Student: A phenylalanine sits on a loop of this target, near a pair of acidic residues and a helix bearing methionine, proline and valine. The protein is an anti-sigma factor antagonist from Lentzea, or perhaps one domain of it, and the design is a 77-residue minibinder.

Target: MNALFRSDETEPLTITTHTCQGFPVTAVHGEIDMCTEELFCVVLKRQLANKPSVLVVDLRGVTFLGSSGIHVLLAGHTDAQLIGTRFAVVANQRAVLMPLSVTGLDLVFDLHHDLHEALRVHAA

Starting binder: SEEEDEEEEILQYLIVFLSRDPAYKELAEILAYYSDRGAGKEELISVLEEIVARIKEESKDPILAHFIERFVERLRR

Predicted structure:
């Protein structure tokens, strides 16, 4: 079951939600900055409200990850921990991996370079 | 070197990062100026520390401040 979430026309961020191998996946495309982070935050909160066993956040389509986007990810990670949801992040591009590495959050997040790997690790 | 390439990538990312917030547009321009003229690490660290101080004084973006502080640490090693 897929859903599409889109920012306004002047600052496009596209978010789709779907289920892959029984796990909810939130796929994000575009730039996450001060102007678009609210949409990202709202969608993650909705997905977490379902209290899934795992929530996968697929950032491979993200072309810029600003500090506000990192804040949303960290808040989602914290909220997931509080409700017992495993929070997995998928990214393989410099636009995401570099800011996470500089801040050290690549060591905090359950980070995978490939969606298939993330699903396999959590399929136990 | 690989380390110098990484530092340059972080610097360019940071310039874009600052430029996306109108409050930091002047800081982005200052940092770009030092980058364009090939500023040495000591000058760059000095500028970055002033930027961190400004961000912390405004209490607006602790993740950005942390990012810059980590970048300064990398430059100092």
């Amino acid at each position: 079951m897929n859903a599409l979430f889109r920012s306004d026309e002047t600052e496009p961020l596209t978010i789709t939600t779907h289920t892959c191998q029984g796990f909810p996946v939130t796929a994000v495309h575009g730039e996450i900055d001060m102007c678009t982070e609210e949409l990202f935050c709202v969608v993650l909160k909705r997905q977490l409200a379902n209290k899934p066993s795992v929530l996968v956040v697929d950032l491979r389509g993200v072309t810029f990850l600003g500090s506000s986007g990192i804040h949303v990810l960290l808040a989602g990670h914290t909220d997931a921990q509080l409700i017992g949801t495993r929070f997995a992040v998928v990214a393989n591009q410099r636009a995401v991996l570099m800011p996470l590495s500089v801040t050290g959050l690549d060591l905090v997040f359950d980070l995978h370079h490939d969606l298939h790997e993330a699903l396999r690790v959590h399929a136990a | 070197s690989e380390e110098e390439d990484e530092e340059e990538e972080i610097l360019q990312y940071l310039i874009v990062f600052l430029s996306r917030d109108p409050a930091y547009k002047e800081l982005a321009e200052i940092l770009a100026y030092y980058s364009d003229r090939g500023a040495g690490k000591e000058e760059l660290i000095s500028v970055l520390e002033e930027i961190v101080a400004r961000i912390k004084e405004e209490s607006k973006d602790p993740i950005l401040a942390h990012f810059i502080e980590r970048f300064v640490e990398r430059l100092r090693r």

How do they meet?

Tutor: The binder's first helix lies against that phenylalanine, the target's Phe64, while its fourth reaches the target's Ser67 and Val102. Every structure and effect here is computed, and none is confirmed by experiment. Each variant is compared with the reference, the best design so far.

Student: The binder's Asp61 hydrogen-bonds to the target's Ser67, and its Ile63 rests against the target's Ser67, Ile70 and His71. Does D61E+I63L favour binding or disfavour it?

Tutor: It strongly disfavours it in the prediction. Glu61 keeps the hydrogen bond, but Leu63 loses Ser67. These similar side chains differ in reach or branching, which may spoil a close fit, though either mutation could be responsible.

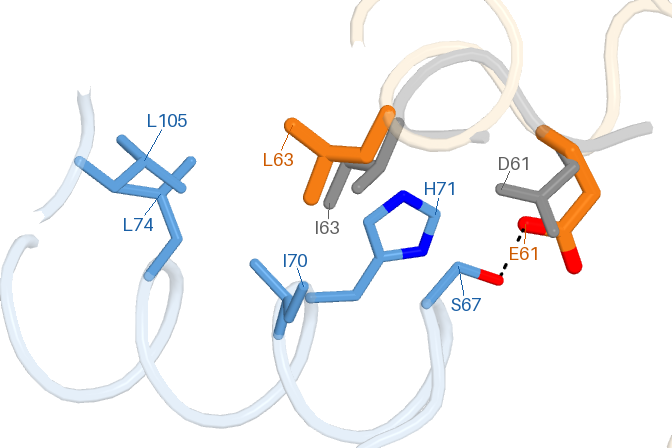
D61E+I63L near the target's Ser67, Ile70 and His71, with old side chains gray, new ones orange and target residues blue. The close-ups each come from a single predicted structure, whose polar contacts are dashed; the text goes by what most predictions agree on, which may be fewer bonds.

Student: The binder's Ile10 touches the target's Met98 and Val102, and its loop residue Asp21 touches the target's Met34. Does I10M+D21L make it a weaker binder?

Tutor: Yes, it is predicted to be far weaker. Leu21 still meets Met34, but Met10 keeps only Val102. The binder's Glu9 gains packing, while its His66 and Arg70 lose their hydrogen bonds to the target's Thr103 backbone, suggesting that the fit shifts.

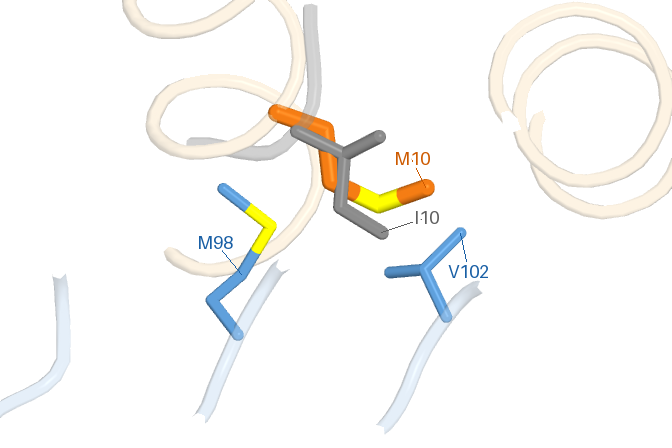
I10M beside the target's Met98 and Val102.

Student: The binder's Arg20 forms salt bridges with the target's Glu31 and Asp33 and leans on its Phe64. The binder's Phe71 grazes the target's Val102. How would R20K+F71L change engagement?

Tutor: It weakens predicted engagement. Lys20 keeps Glu31 and Phe64 but loses Asp33, and Leu71 makes no lasting contact. Arginine's broad charged tip probably spans the acids better, although the two mutations aren't separated.

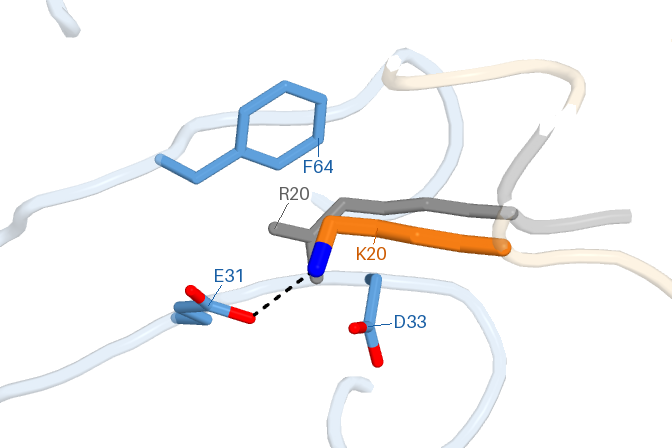
R20K with the target's Glu31, Asp33 and Phe64.

Student: What consequence does R20W+R74T have? It replaces that same bridging arginine, plus the binder's Arg74, which only brushes the target's Ser101 and Val102.

Tutor: Predicted binding becomes much weaker, and the binder has no reliable placement. Tryptophan is bulky and uncharged, so lost salt bridges are a plausible cause, but Thr74 may contribute.

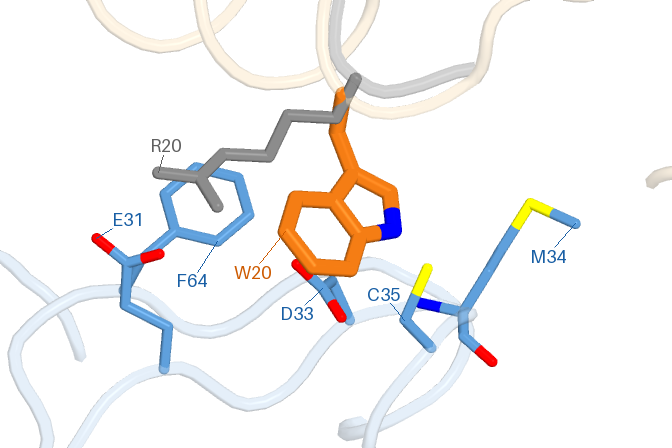
R20W overlaid on the reference pose, near the target's Glu31, Asp33, Met34 and Phe64.

Student: On helix 4, the binder's Arg70 lies against the target's Val102 and hydrogen-bonds to its Thr103 backbone. Does R70F strengthen or weaken the complex?

Tutor: It greatly weakens the modelled complex, leaving the pose uncertain. Backbone carbonyls at the end of a helix welcome hydrogen-bond donors, and a phenyl ring offers none, which may explain the loss.

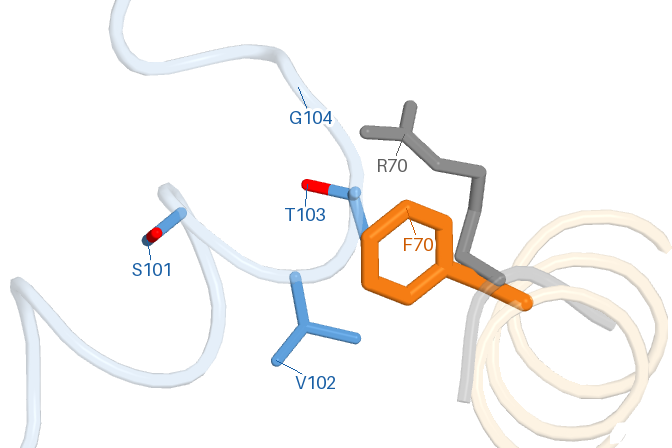
R70F beside the target's Ser101, Val102, Thr103 and Gly104.

Student: The binder's Glu9 forms a salt bridge with the target's Arg94, while its Arg74 is at the fringe. Does E9Y+R74H favour binding?

Tutor: It is predicted to disfavour it. Tyr9 lies against the target's Arg94 and Met98 without the charge pairing, and His74 has no stable contact. The binder's His66 also loses its hydrogen bond. The added packing apparently fails to cover the pair's losses.

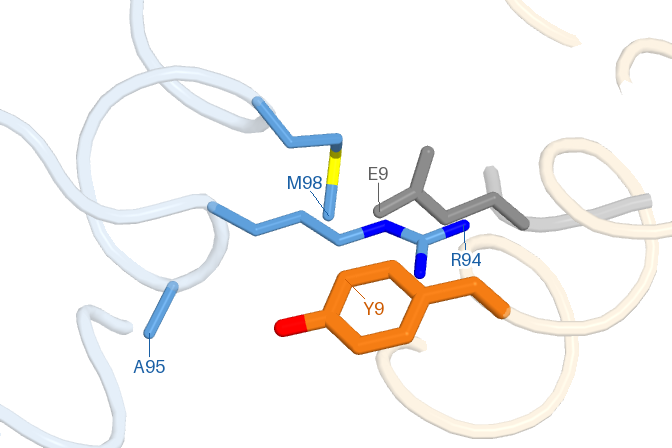
E9Y near the target's Arg94, Ala95 and Met98.

Student: The binder's Glu6, early in helix 1, hardly reaches the target's Arg94. Does E6L make it a weaker binder?

Tutor: Yes, weaker by prediction. Leu6 merely skims the target's Met98. Such faint contacts explain little, though the acid may offer a longer-range attraction to Arg94.

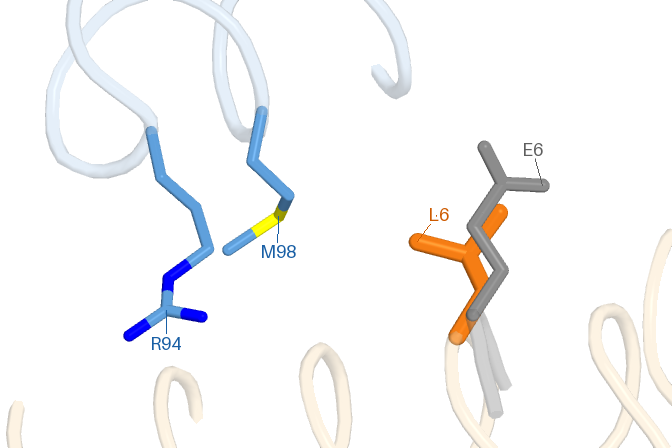
E6L near the target's Arg94 and Met98.

Student: The binder's Phe67 nestles against the target's Met98, Pro99, Val102 and Thr103. How would E9N+F67H, which also replaces the binder's partner for Arg94, change engagement?

Tutor: It sharply weakens computed engagement, and no dependable pose emerges. Asparagine lacks the charge, and histidine brings polarity to a largely greasy patch. Either could be costly.

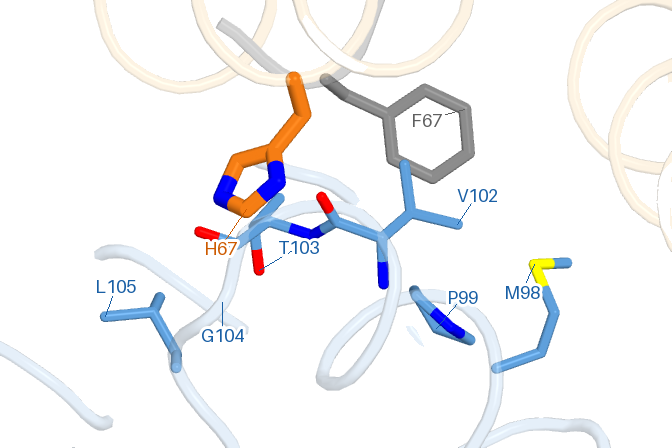
F67H overlaid on the reference pose, by the target's Met98, Pro99, Val102 and Thr103.

Student: The binder's Leu64, on helix 4, has only a glancing contact with the target's Ser67. What consequence does L64A have?

Tutor: Predicted binding becomes stronger, and this variant is the new reference. Ala64 touches Ser67 just as lightly, so contacts don't explain the gain. Perhaps a smaller side chain lets the helices settle better.

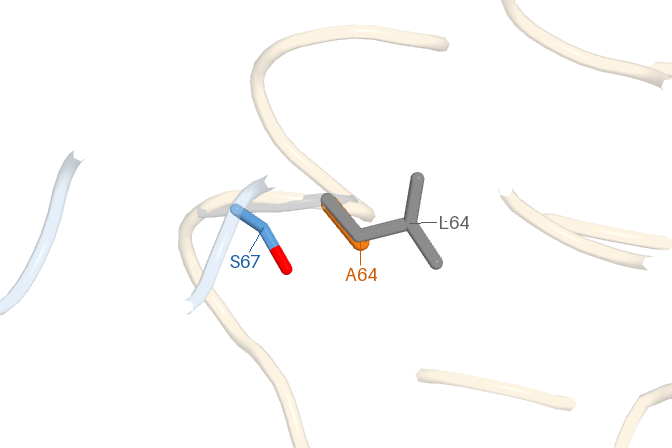
L64A beside the target's Ser67.

Student: The binder's Tyr13 sits against the target's Phe64, Met98 and Pro99 and hydrogen-bonds to its Leu65 backbone. The binder's Phe71 is marginal, near Val102. Does Y13F+F71W strengthen or weaken the complex?

Tutor: It weakens the predicted complex severely, with no trustworthy arrangement. Phe13 lacks the hydroxyl that presumably anchors the ring to the backbone, but the bulkier Trp71 could also disturb the fit.

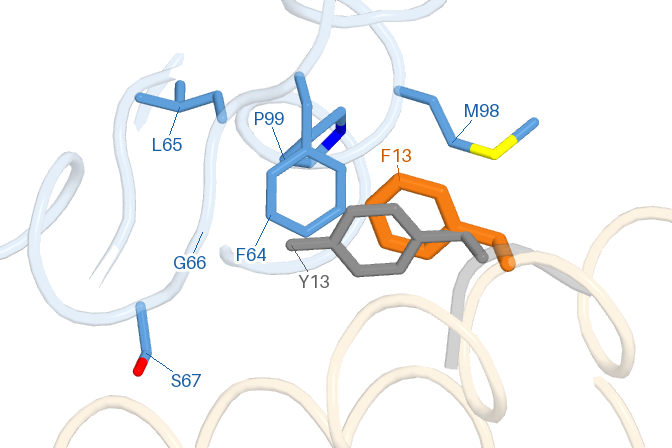
Y13F among the target's Phe64, Leu65, Met98 and Pro99.

Student: In this reference, the binder's Arg70 simply rests on the target's Val102. Does R70N favour binding or disfavour it?

Tutor: Neither, it seems from the prediction, so the reference keeps arginine. Asn70 touches Val102 and hydrogen-bonds to its backbone. Set beside R70F, this suggests that a hydrogen-bond donor matters more here than charge or length.

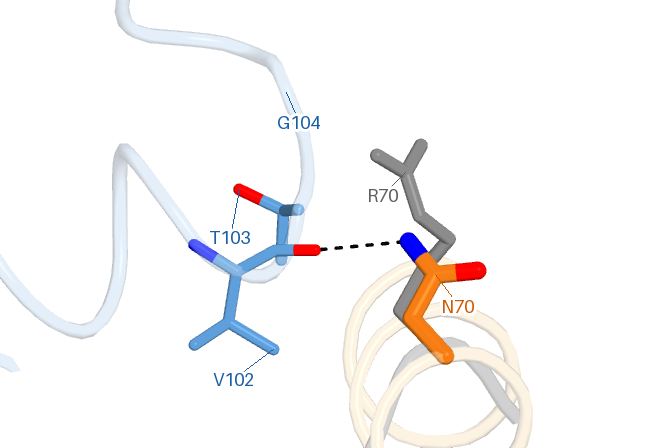
R70N near the target's Val102, Thr103 and Gly104.

Student: The binder's Arg20 now pairs with the target's Glu11 as well as Glu31 and Asp33, and the binder's Phe67 covers the patch around Pro99. Does R20Q+F67Y make it a weaker binder?

Tutor: Yes, far weaker as modelled, and its position is unresolved. Glutamine cannot form salt bridges, and tyrosine may bury a hydroxyl without a partner. Their effects can't be told apart.

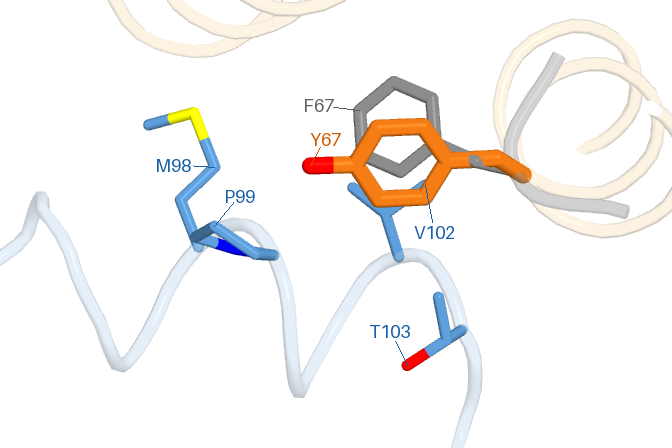
F67Y against the target's Met98, Pro99, Val102 and Thr103.

Student: The binder's Ile10 and Tyr13 share the target's Met98, with Tyr13 also bonding to the target's Leu65 backbone. How would I10M+Y13W change engagement?

Tutor: Expected engagement falls steeply, and no convincing pose remains. Tryptophan is larger and places its donor differently, so it may not fit. Yet Met10 also appeared in an earlier losing pair, so it is suspect too.

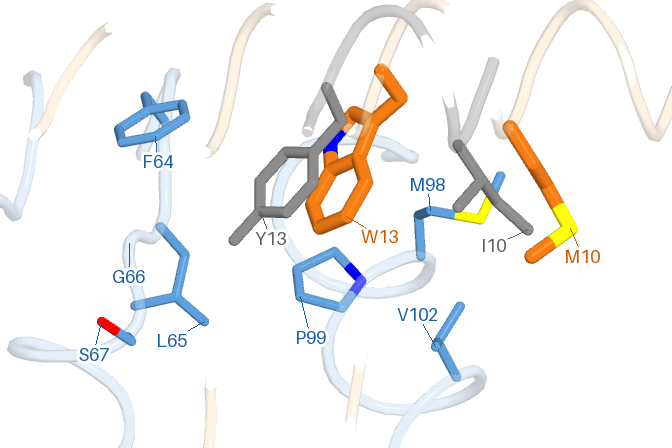
I10M+Y13W near the target's Phe64, Leu65, Met98, Pro99 and Val102.

Student: The binder's Phe17 lies over the target's Phe64, Gly66 and Ser67, and its Asp21 meets the target's Met34. What consequence does F17L+D21N have?

Tutor: Binding is predicted to become stronger, and both mutations join Ala64 in the reference. Each keeps its partners, while the binder's Glu9 and Arg20 gain packing against the target's Met98 and Asp33, respectively. Leucine may sit more easily, or Asn21 may relieve repulsion near the target's acids; neither earns the credit alone.

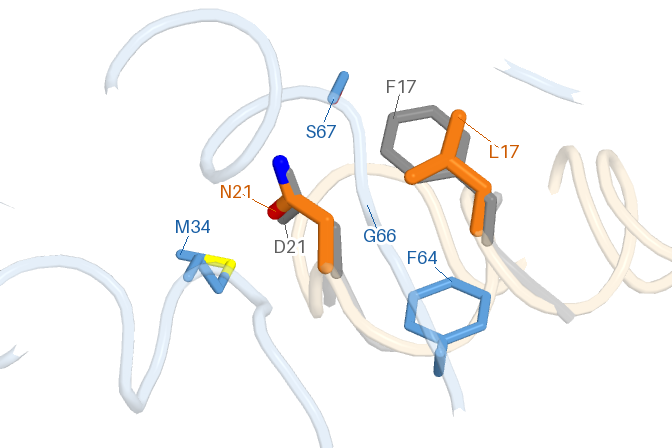
F17L+D21N with the target's Met34, Phe64, Gly66 and Ser67.

Student: The binder's Val16 touches the target's Phe64. Does V16M strengthen or weaken the complex?

Tutor: It does neither appreciably in the prediction, so valine stays. Met16 still meets Phe64, and the binder's Tyr13 adds contact with the target's Leu65. Either nonpolar side chain seems adequate.

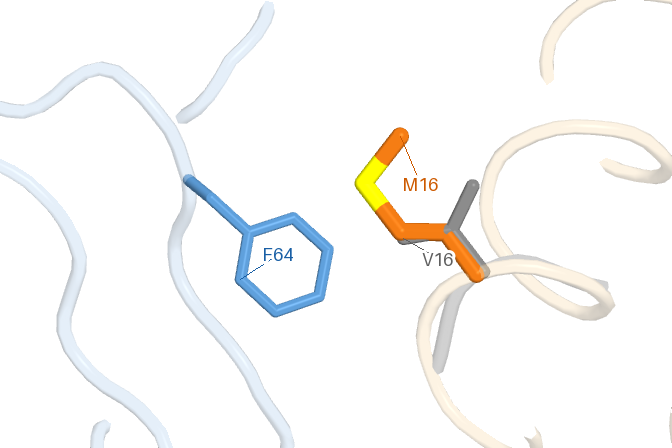
V16M beside the target's Phe64.

Student: The binder's Glu9 pairs with the target's Arg94 and touches its Met98, while the binder's Arg20 holds the target's Glu31, Asp33 and Phe64. Does E9N+R20L favour binding?

Tutor: It heavily disfavours predicted binding, leaving no credible pose. Both replacements are neutral, so the likely cause is lost charge pairing toward both ends of helix 1, in unknown proportions.

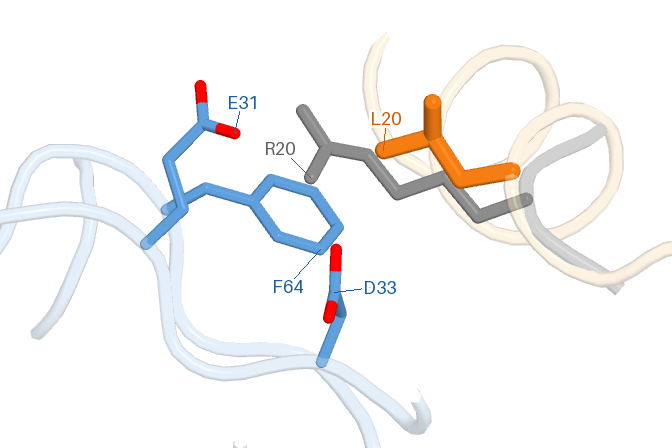
R20L overlaid on the reference pose, near the target's Glu31, Asp33 and Phe64.

Student: The binder's Leu17 covers the target's Phe64, Gly66 and Ser67. Does L17N make it a weaker binder?

Tutor: No, predicted binding is about unchanged, and leucine stays. Asn17 instead hydrogen-bonds to the side chain and backbone of Ser67, with small contact shifts elsewhere. Those bonds may compensate for the lost packing.

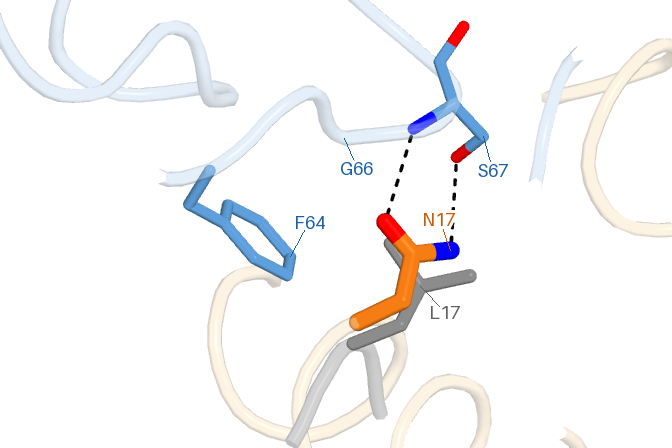
L17N near the target's Phe64, Gly66 and Ser67.

Student: Which design comes out best overall?

Tutor: The one carrying F17L+D21N+L64A, predicted to bind far better than the start and with a confidently modelled interface.

Final binder: SEEEDEEEEILQYLIVLLSRNPAYKELAEILAYYSDRGAGKEELISVLEEIVARIKEESKDPIAAHFIERFVERLRR

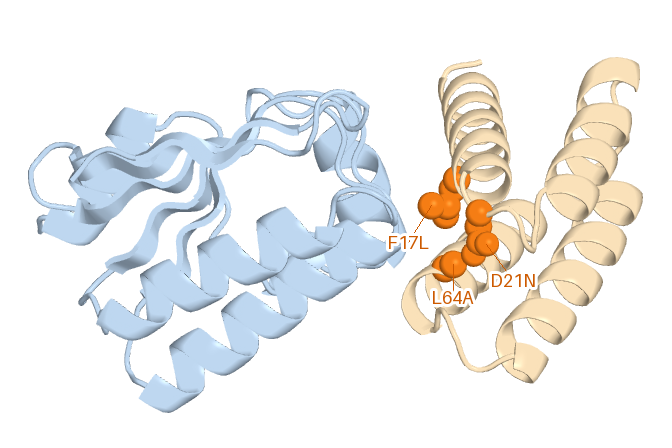
The final complex, with the target pale blue, the binder pale orange and side chains that differ from the start as orange spheres.

Student: What does this target want from a binder?

Tutor: The predictions favour a nonpolar centre with polar anchors. The binder's Ile10, Tyr13 and Phe67 cover the target's patch of Met98, Pro99 and Val102, with Tyr13 also reaching Phe64 and the Leu65 backbone. The binder's Glu9 and Arg20 complement the target's Arg94 and its Glu31 and Asp33, while the binder's Asp61 and Ile63 fit around the target's Ser67. Every variant altering these binder residues fares worse, even with conservative swaps, though all carry paired mutations. The binder's His66, never varied, bonds to the target's Thr103 backbone.

Elsewhere on the binder, the predictions favour alanine over leucine at 64, and a donor such as arginine or asparagine at 70. Position 16 accepts valine or methionine, and 17 accepts leucine or asparagine alongside Asn21. They argue against phenylalanine at 70, leucine in place of Glu6, and giving up the charges that face the target's Arg94 and its acidic pair.